# Reading a Minibinder Interface on Adenine Phosphoribosyltransferase

The target is adenine phosphoribosyltransferase from *Cafeteria roenbergensis*.

Target sequence: MAAAAPEDAKPLAEPLPMDADIRTAFEAALTYHKDFPKEGITFVDFFPVFRDAALVKKIVAEHATAIAMRGAVTGVTVTHIAGLDSRGFMLGPMIAAEMNLPFVPVRKAGKLPGKTIMAEYKLEYGSAKIEVQEDAVPKGATFAVVDDLLATGGTMTAAVGLLMKAGAKVDATYVAIELAGLGAASKVGAPVFAVSSVTDEDLSARVA

Starting binder sequence: SREERQEIVDELLEILEEVSDSEELVERVREAQEEEVENGPDEEFRKAIEILKQLIALLQRQRERRRRARRR

Co-folded model of the target and the binder:
Amino acid sequence: MAAAAPEDAKPLAEPLPMDADIRTAFEAALTYHKDFPKEGITFVDFFPVFRDAALVKKIVAEHATAIAMRGAVTGVTVTHIAGLDSRGFMLGPMIAAEMNLPFVPVRKAGKLPGKTIMAEYKLEYGSAKIEVQEDAVPKGATFAVVDDLLATGGTMTAAVGLLMKAGAKVDATYVAIELAGLGAASKVGAPVFAVSSVTDEDLSARVA
Amino acid sequence: SREERQEIVDELLEILEEVSDSEELVERVREAQEEEVENGPDEEFRKAIEILKQLIALLQRQRERRRRARRR
């Protein structure tokens, strides 16, 4: 723990406006798995949330309300919900349905039919490509982008850039969990809202 | 006119207060809408009103579902 550790541990995403009891219930449902998928990594497992249908409904409603409220505050209308492969496909379509908006998947390259637009981004080892169907991004579209976790921010940054490359605007991005201290939120290219922000210290305590 | 804008905004904010469970949400929206009355050209004001109506409609649907669930 260096002298700069408290500054590195601060969350950079904005808190998603959400009822405090619902946020607490969401946080209580999370589980943490030491050394998965590799030694030294703590996996934040958000899948148990989906085993509670009543909680899922509340989480979806809170996301939809937060997105709509942001529109009323900023004057920017979100017209589409995008979700990132694969865990953004869990909440994303539910939020879109709640808001009566189209849902658009952003997938790893090679998994979408038709004409696609691609972006490449770097991984710790190598690179990855993501894509979106060109006809799913009409002129004038304004996206909210949904995923479960913001860690280094590489995938979200690439997805925001991809949607802009396709001719859309991205109003904001929404994640369930931000890993604080990685600086990802400042790099994404759009505001980041998180249900919860978690430090490395928090992760260590929660595995136990 | 500005007076007409205020009347429309006030009516919609009253509806928002009725359907929202969050005083913080209502206050943040009220503050933003007061700026639109003062500063917005007609096109931007109309967009702001449409967005506010969409938020109200969403909250009305959510409230009605909760009321039905409690009565069943």

Every structure and outcome below is a computed prediction; none comes from a laboratory measurement.

## Helix 2 near M69, helix 3 near E98

Step 1. Two replacements on binder helix 2 arrive together: L to F at position 25 and R to M at position 28. In the parent sequence, L25 packs against target M69, while R28 only grazes target P17, M69 and V73. How does the pair compare with the parent sequence?

Prediction: The pair is far inferior by the score, and the parent sequence stays as it is. The model finds no dependable placement for the new binder, so F25 and M28 have no contacts to read. One possible reason is that the bulkier aromatic ring fits poorly beside M69, but the two replacements cannot be separated.

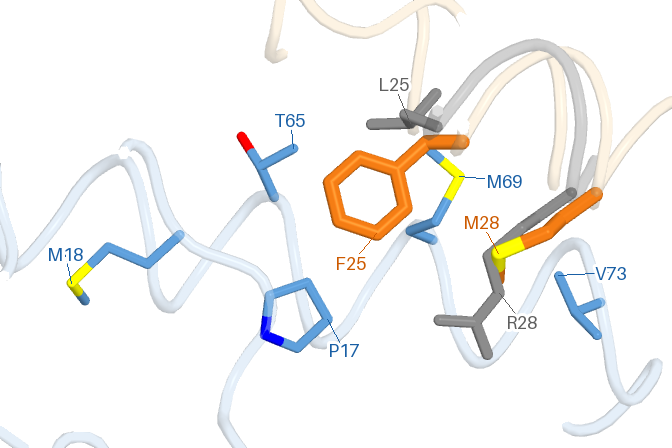
L25F and R28M near target residues P17, M69 and V73, with the old side chains gray, the new ones orange and the target's residues blue. Dashes in these pictures mark polar contacts in a single prediction; the discussion ignores those that don't recur across predictions.

Step 2. Two binder arginines on helix 3 change: R to I at position 61 and R to D at position 65. The side chain of R61 hydrogen-bonds to the backbone of target E98, and R65 forms a salt bridge with the same glutamate. What happens when both arginines go?

Prediction: By the score this version is far inferior, so it is set aside. Its pose is too uncertain to show what I61 or D65 would touch. The likely reason is charge: aspartate is negative, as E98 is, and isoleucine cannot form a side-chain hydrogen bond. How much each replacement contributes remains open.

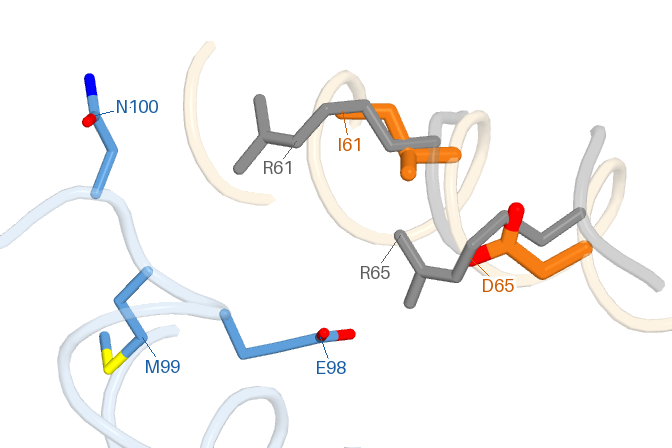
R61I and R65D beside target residues E98, M99 and N100.

## Helix 3 along G71 to T77

Step 3. Binder helix 3 takes K to Q at position 47 and I to N at position 51. K47 has no steady contact with the target. I51 packs against target G71, A72, G75, V76 and T77. Does exchanging a greasy side chain for an amide help or hurt here?

Prediction: The pair is far superior by the score and becomes the new parent sequence. Q47 now packs on target G75 and hydrogen-bonds to T77. The N51 side chain hydrogen-bonds to the backbone of G71, G75 and V76 and also to T77, while still packing on G71. It seems that polar amides suit this stretch by meeting hydrogen-bonding groups that isoleucine cannot satisfy. The credit belongs to the pair for now.

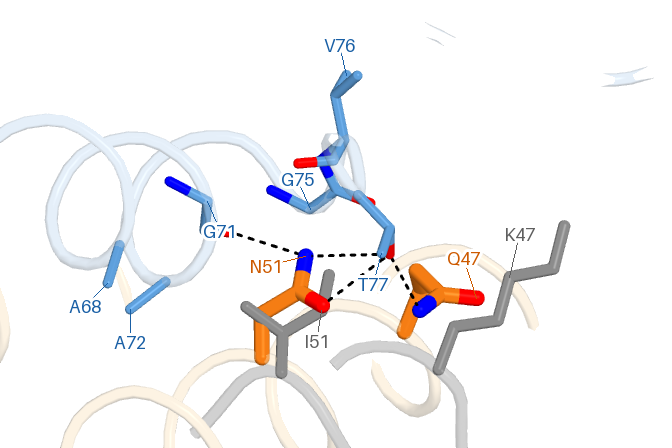
K47Q and I51N against target residues G71, G75, V76 and T77.

Step 4. Two leucines on binder helix 3 become tyrosines: L to Y at position 52 and L to Y at position 55. L52 makes only marginal contact with target A72, whereas L55 packs on target A68 and M69. Can this surface take two larger aromatic side chains?

Prediction: The double replacement is far inferior by the score, and the parent sequence is kept. No trustworthy pose emerges, so the fate of the old contacts is unknown. Tyrosine's extra bulk is a plausible cause, though the result does not say at which position.

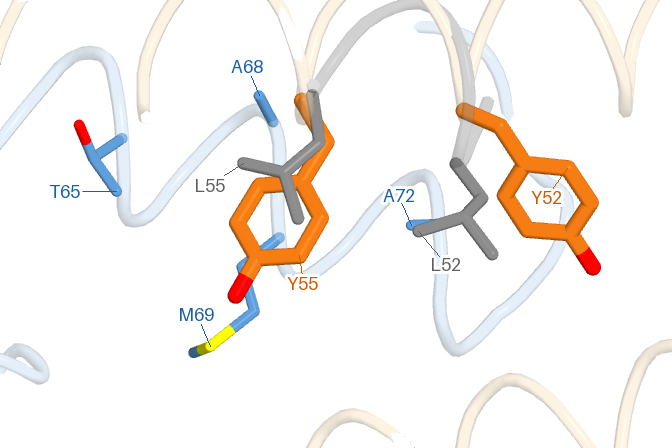
L52Y and L55Y near target residues A68, M69 and A72.

Step 5. L to Y at position 52 returns, this time with Q to F at position 54, also on binder helix 3. L52 lies at the margin of target A72, and Q54 has only slight contact with target T77. Would a new aromatic contact pay off?

Prediction: This pair is inferior by the score, and the parent sequence carries on. Y52 remains marginal to A72, but F54 does gain packing on target A68 and M99. The added contacts therefore do not explain the loss, and the model gives no clear reason for it.

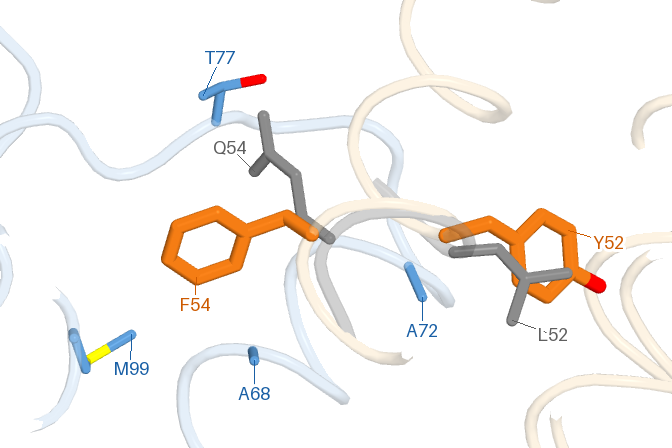
L52Y and Q54F near target residues A68, A72, T77 and M99.

## Helix 2 and its surroundings

Step 6. A single replacement, L to S at position 25, shrinks a binder helix 2 side chain that packs on target M69. How much does that one leucine matter?

Prediction: S25 is inferior by the score, so L25 stays. The new serine makes only faint contact with M69. Being small and polar, it probably covers the greasy methionine less well than leucine does.

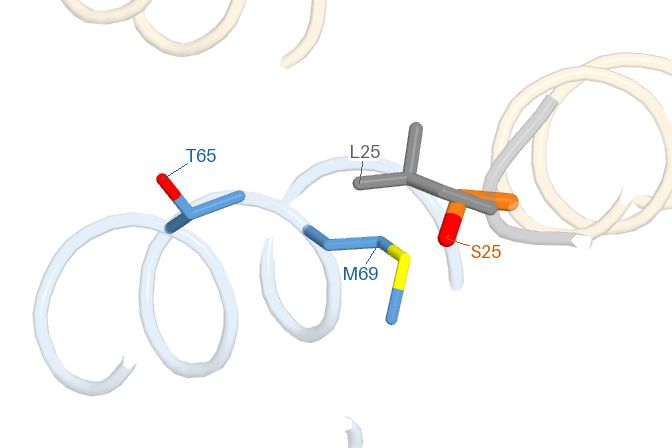
L25S beside target residues T65 and M69.

Step 7. Two small binder alanines grow: A to Q at position 32 on helix 2 and A to F at position 48 on helix 3. A32 packs on target V73, and A48 lightly meets target A72 and G75. Is there room for more side chain?

Prediction: By the score the enlarged pair is far inferior, and both alanines remain. The predicted pose is unreliable, leaving no contacts to interpret for Q32 or F48. Size is the simplest suspect, since both replacements are much larger than alanine, but either one alone might be responsible.

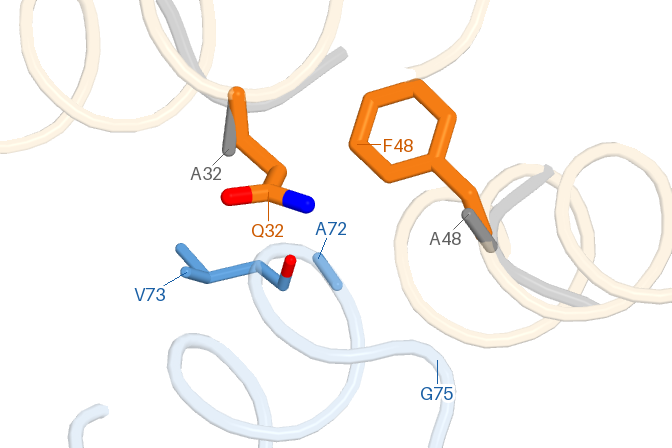
A32Q and A48F, laid onto the earlier design's pose, near target residues A72, V73 and G75.

Step 8. On binder helix 2, E to Q at position 36 removes a negative charge and keeps a similar size. E36 has no steady contact with the target. Can a residue away from the contacts shift the result?

Prediction: Q36 is superior by the score and joins the parent sequence. It has no steady target contact either, so direct contacts do not account for the gain. The lost charge may matter indirectly, but nothing here shows how.

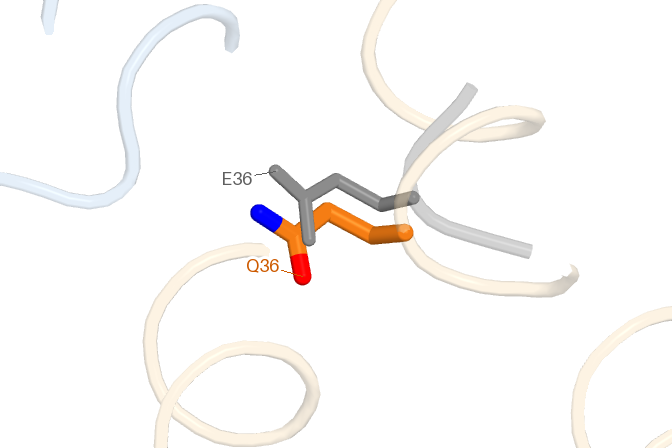
E36Q, with no target residue close enough to be drawn.

## Helix 3 at A68 and M69

Step 9. L to F at position 25 on binder helix 2 is paired with L to K at position 55 on helix 3. Both leucines pack on target M69, and L55 also packs on target A68. What does the interface make of a ring at one site and a charge at the other?

Prediction: The result is far inferior by the score, and both leucines stay. Again the model offers no firm pose, so no new contacts can be described. Placing lysine's charge against alanine and methionine is probably unfavorable, yet F25 may share the blame.

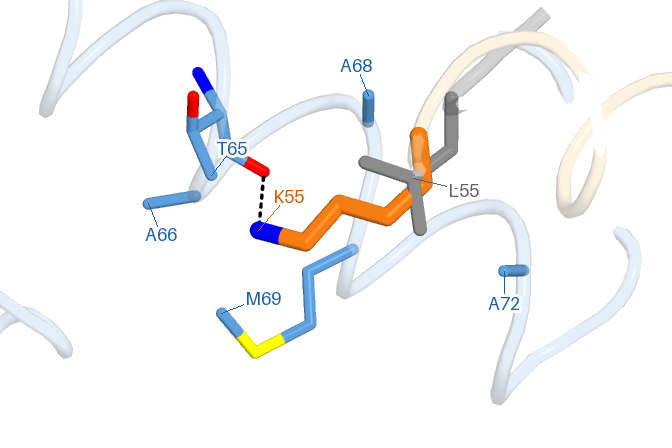
L55K near target residues A68, M69 and A72.

Step 10. Now position 55 changes alone, L to I, between two greasy side chains of equal size. L55 packs on target A68 and M69. Is the shape of the side chain important, or only its greasiness?

Prediction: I55 is far inferior by the score, and the parent sequence holds. The replacement still packs on A68 and M69. Elsewhere, binder N51 gains packing on target A72 but loses its hydrogen bond to the backbone of V76, and binder Q62 loses both its packing on target A61 and its hydrogen bond to that residue's backbone. Those losses may contribute, though the contacts do not show why isoleucine brings them about.

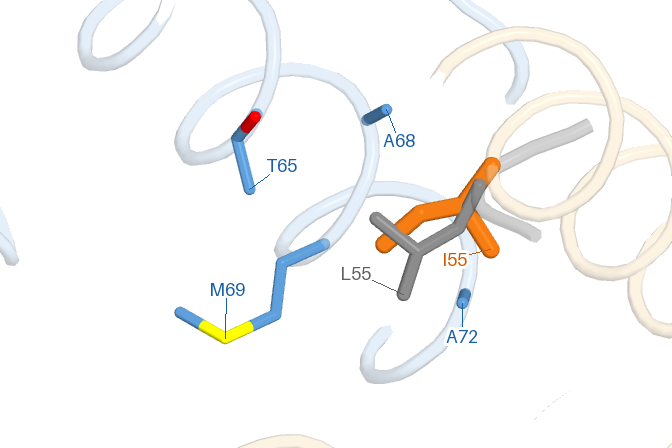
L55I against target residues A68 and M69.

## Position 51 under a closer look

Step 11. N to I at position 51 restores the starting residue on binder helix 3 while Q47 and Q36 remain. The N51 side chain hydrogen-bonds to the backbone of target G71 and V76 and to T77, and packs on G71 and T77. Does the amide matter in its own right?

Prediction: I51 is far inferior by the score, so N51 stays. No confident arrangement is available for comparison. Isoleucine's side chain cannot hydrogen-bond, which probably leaves the polar groups here unsatisfied. In this background, at least, N51 itself matters.

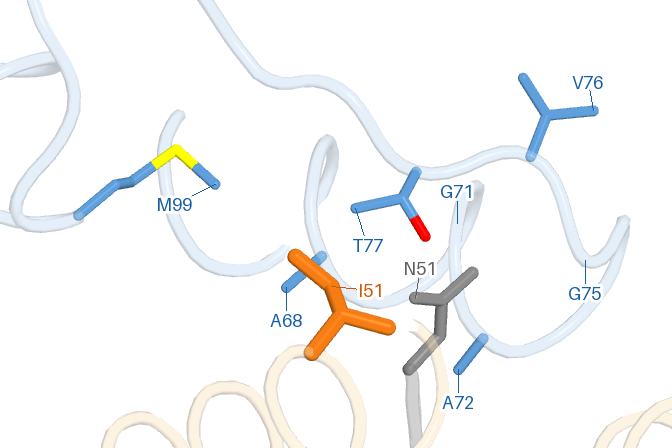
N51I near target residues G71, V76 and T77.

Step 12. The same asparagine now goes from N to D at position 51, nearly the same size but negatively charged. The contacts at stake are those with target G71, V76 and T77. Is being polar enough?

Prediction: D51 is far inferior by the score and is not adopted. It keeps its hydrogen bond to T77 and its packing there, but loses both hydrogen bonds to the backbone of G71 and V76. Binder L59 gains packing on target T65, while R28 loses its packing on M69. Aspartate's charge and its lack of an amide probably suit this site poorly.

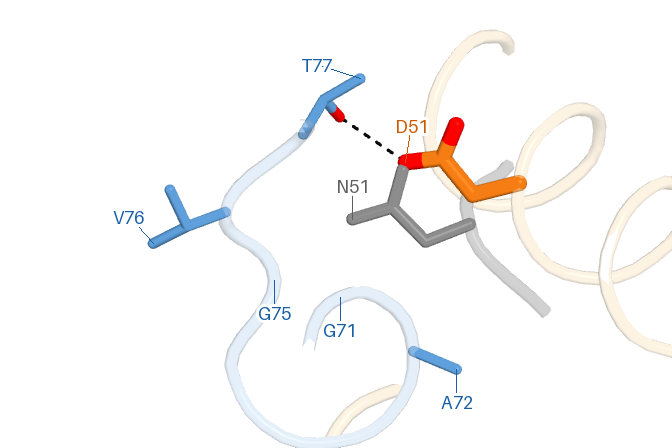
N51D near target residues G71, V76 and T77.

## Both helices and the N-terminus

Step 13. L to S at position 25 is tried again on binder helix 2, now with Q36 in the parent sequence. L25 still packs on target M69. Does the changed background alter the answer?

Prediction: S25 is again inferior by the score, and L25 is retained. Serine barely reaches M69, and binder R28 loses its own packing on that residue. The small, polar side chain likely leaves M69 less well covered, as before.

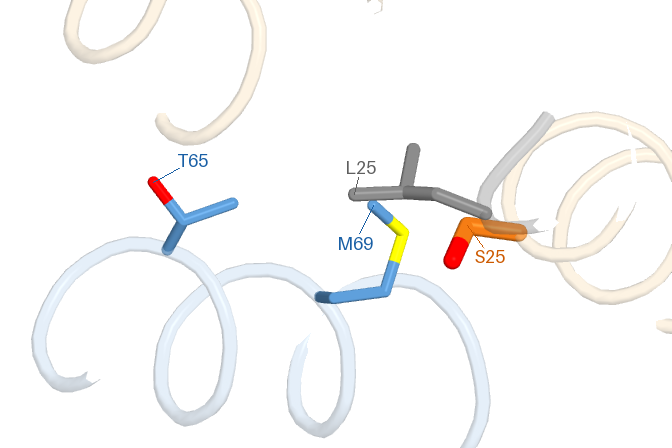
L25S beside target residues T65 and M69.

Step 14. Binder helix 3 receives L to G at position 55 and R to H at position 61. L55 packs on target A68 and M69, and R61's side chain hydrogen-bonds to the backbone of E98. Can the interface absorb both changes?

Prediction: The pair is far inferior by the score, leaving the parent sequence unchanged. G55 has only slight contact with A68 and M69, and H61 has no steady contact. Binder L59 gains packing on M69, but R28 loses its packing there and V29 loses its packing on target A72. Glycine has no side chain to fill the leucine's place, a likely part of the cause, though H61 changes too.

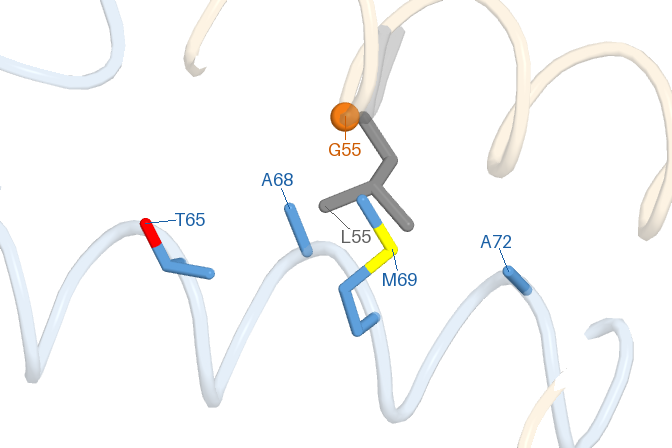
L55G near target residues A68, M69 and A72.

Step 15. At the binder's N-terminal loop, S to G at position 1 alters a residue with no steady target contact. Does this distant position register?

Prediction: G1 is level with the parent sequence by the score, so the parent sequence is kept. G1 touches nothing steadily, although binder Q47 gains packing on target G75. The simplest inference is that this end lies too far from the interface to matter much.

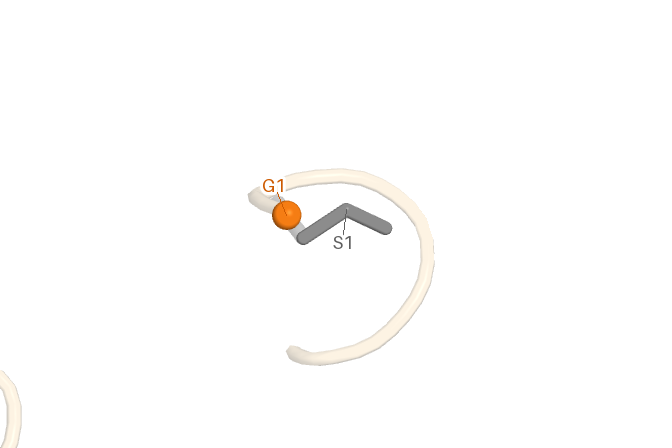
S1G, with no target residue close enough to be drawn.

## The assembled interface

The best design overall is the starting binder with K47Q, I51N and E36Q, and it is far superior to the start by the score.

Final binder sequence: SREERQEIVDELLEILEEVSDSEELVERVREAQEEQVENGPDEEFRQAIENLKQLIALLQRQRERRRRARRR

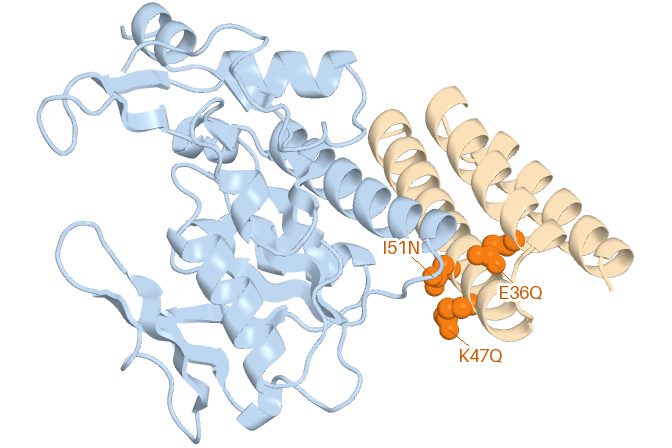
The whole final complex, with the target pale blue, the binder pale orange and the side chains that differ from the start shown as orange spheres.

## What this target wants from a binder

The predictions favor greasy leucines facing target A68 and M69. At position 55, even isoleucine alone is far inferior; tyrosine, lysine and glycine also fail, but always beside another replacement. At position 25, serine alone is inferior twice, while phenylalanine is tested only in pairs.

Along target G71 to T77, they favor an uncharged amide at position 51. Both isoleucine and aspartate fail there alone, so neither greasiness nor polarity by itself is enough. Q47 hydrogen-bonds to T77 and belongs to a successful pair, but its own share is untested.

Near target E98, arginines at positions 61 and 65 look worth keeping, the latter for its opposite charge. Every test of them includes a second replacement, so this advice is tentative. So is the case for small alanines at positions 32 and 48, near target V73, A72 and G75.

Avoid judging a replacement by added contact alone: F54 gains packing, yet its pair is inferior. Nor should residues outside the interface be ignored, since Q36 helps the prediction without touching the target, for reasons the contacts do not reveal.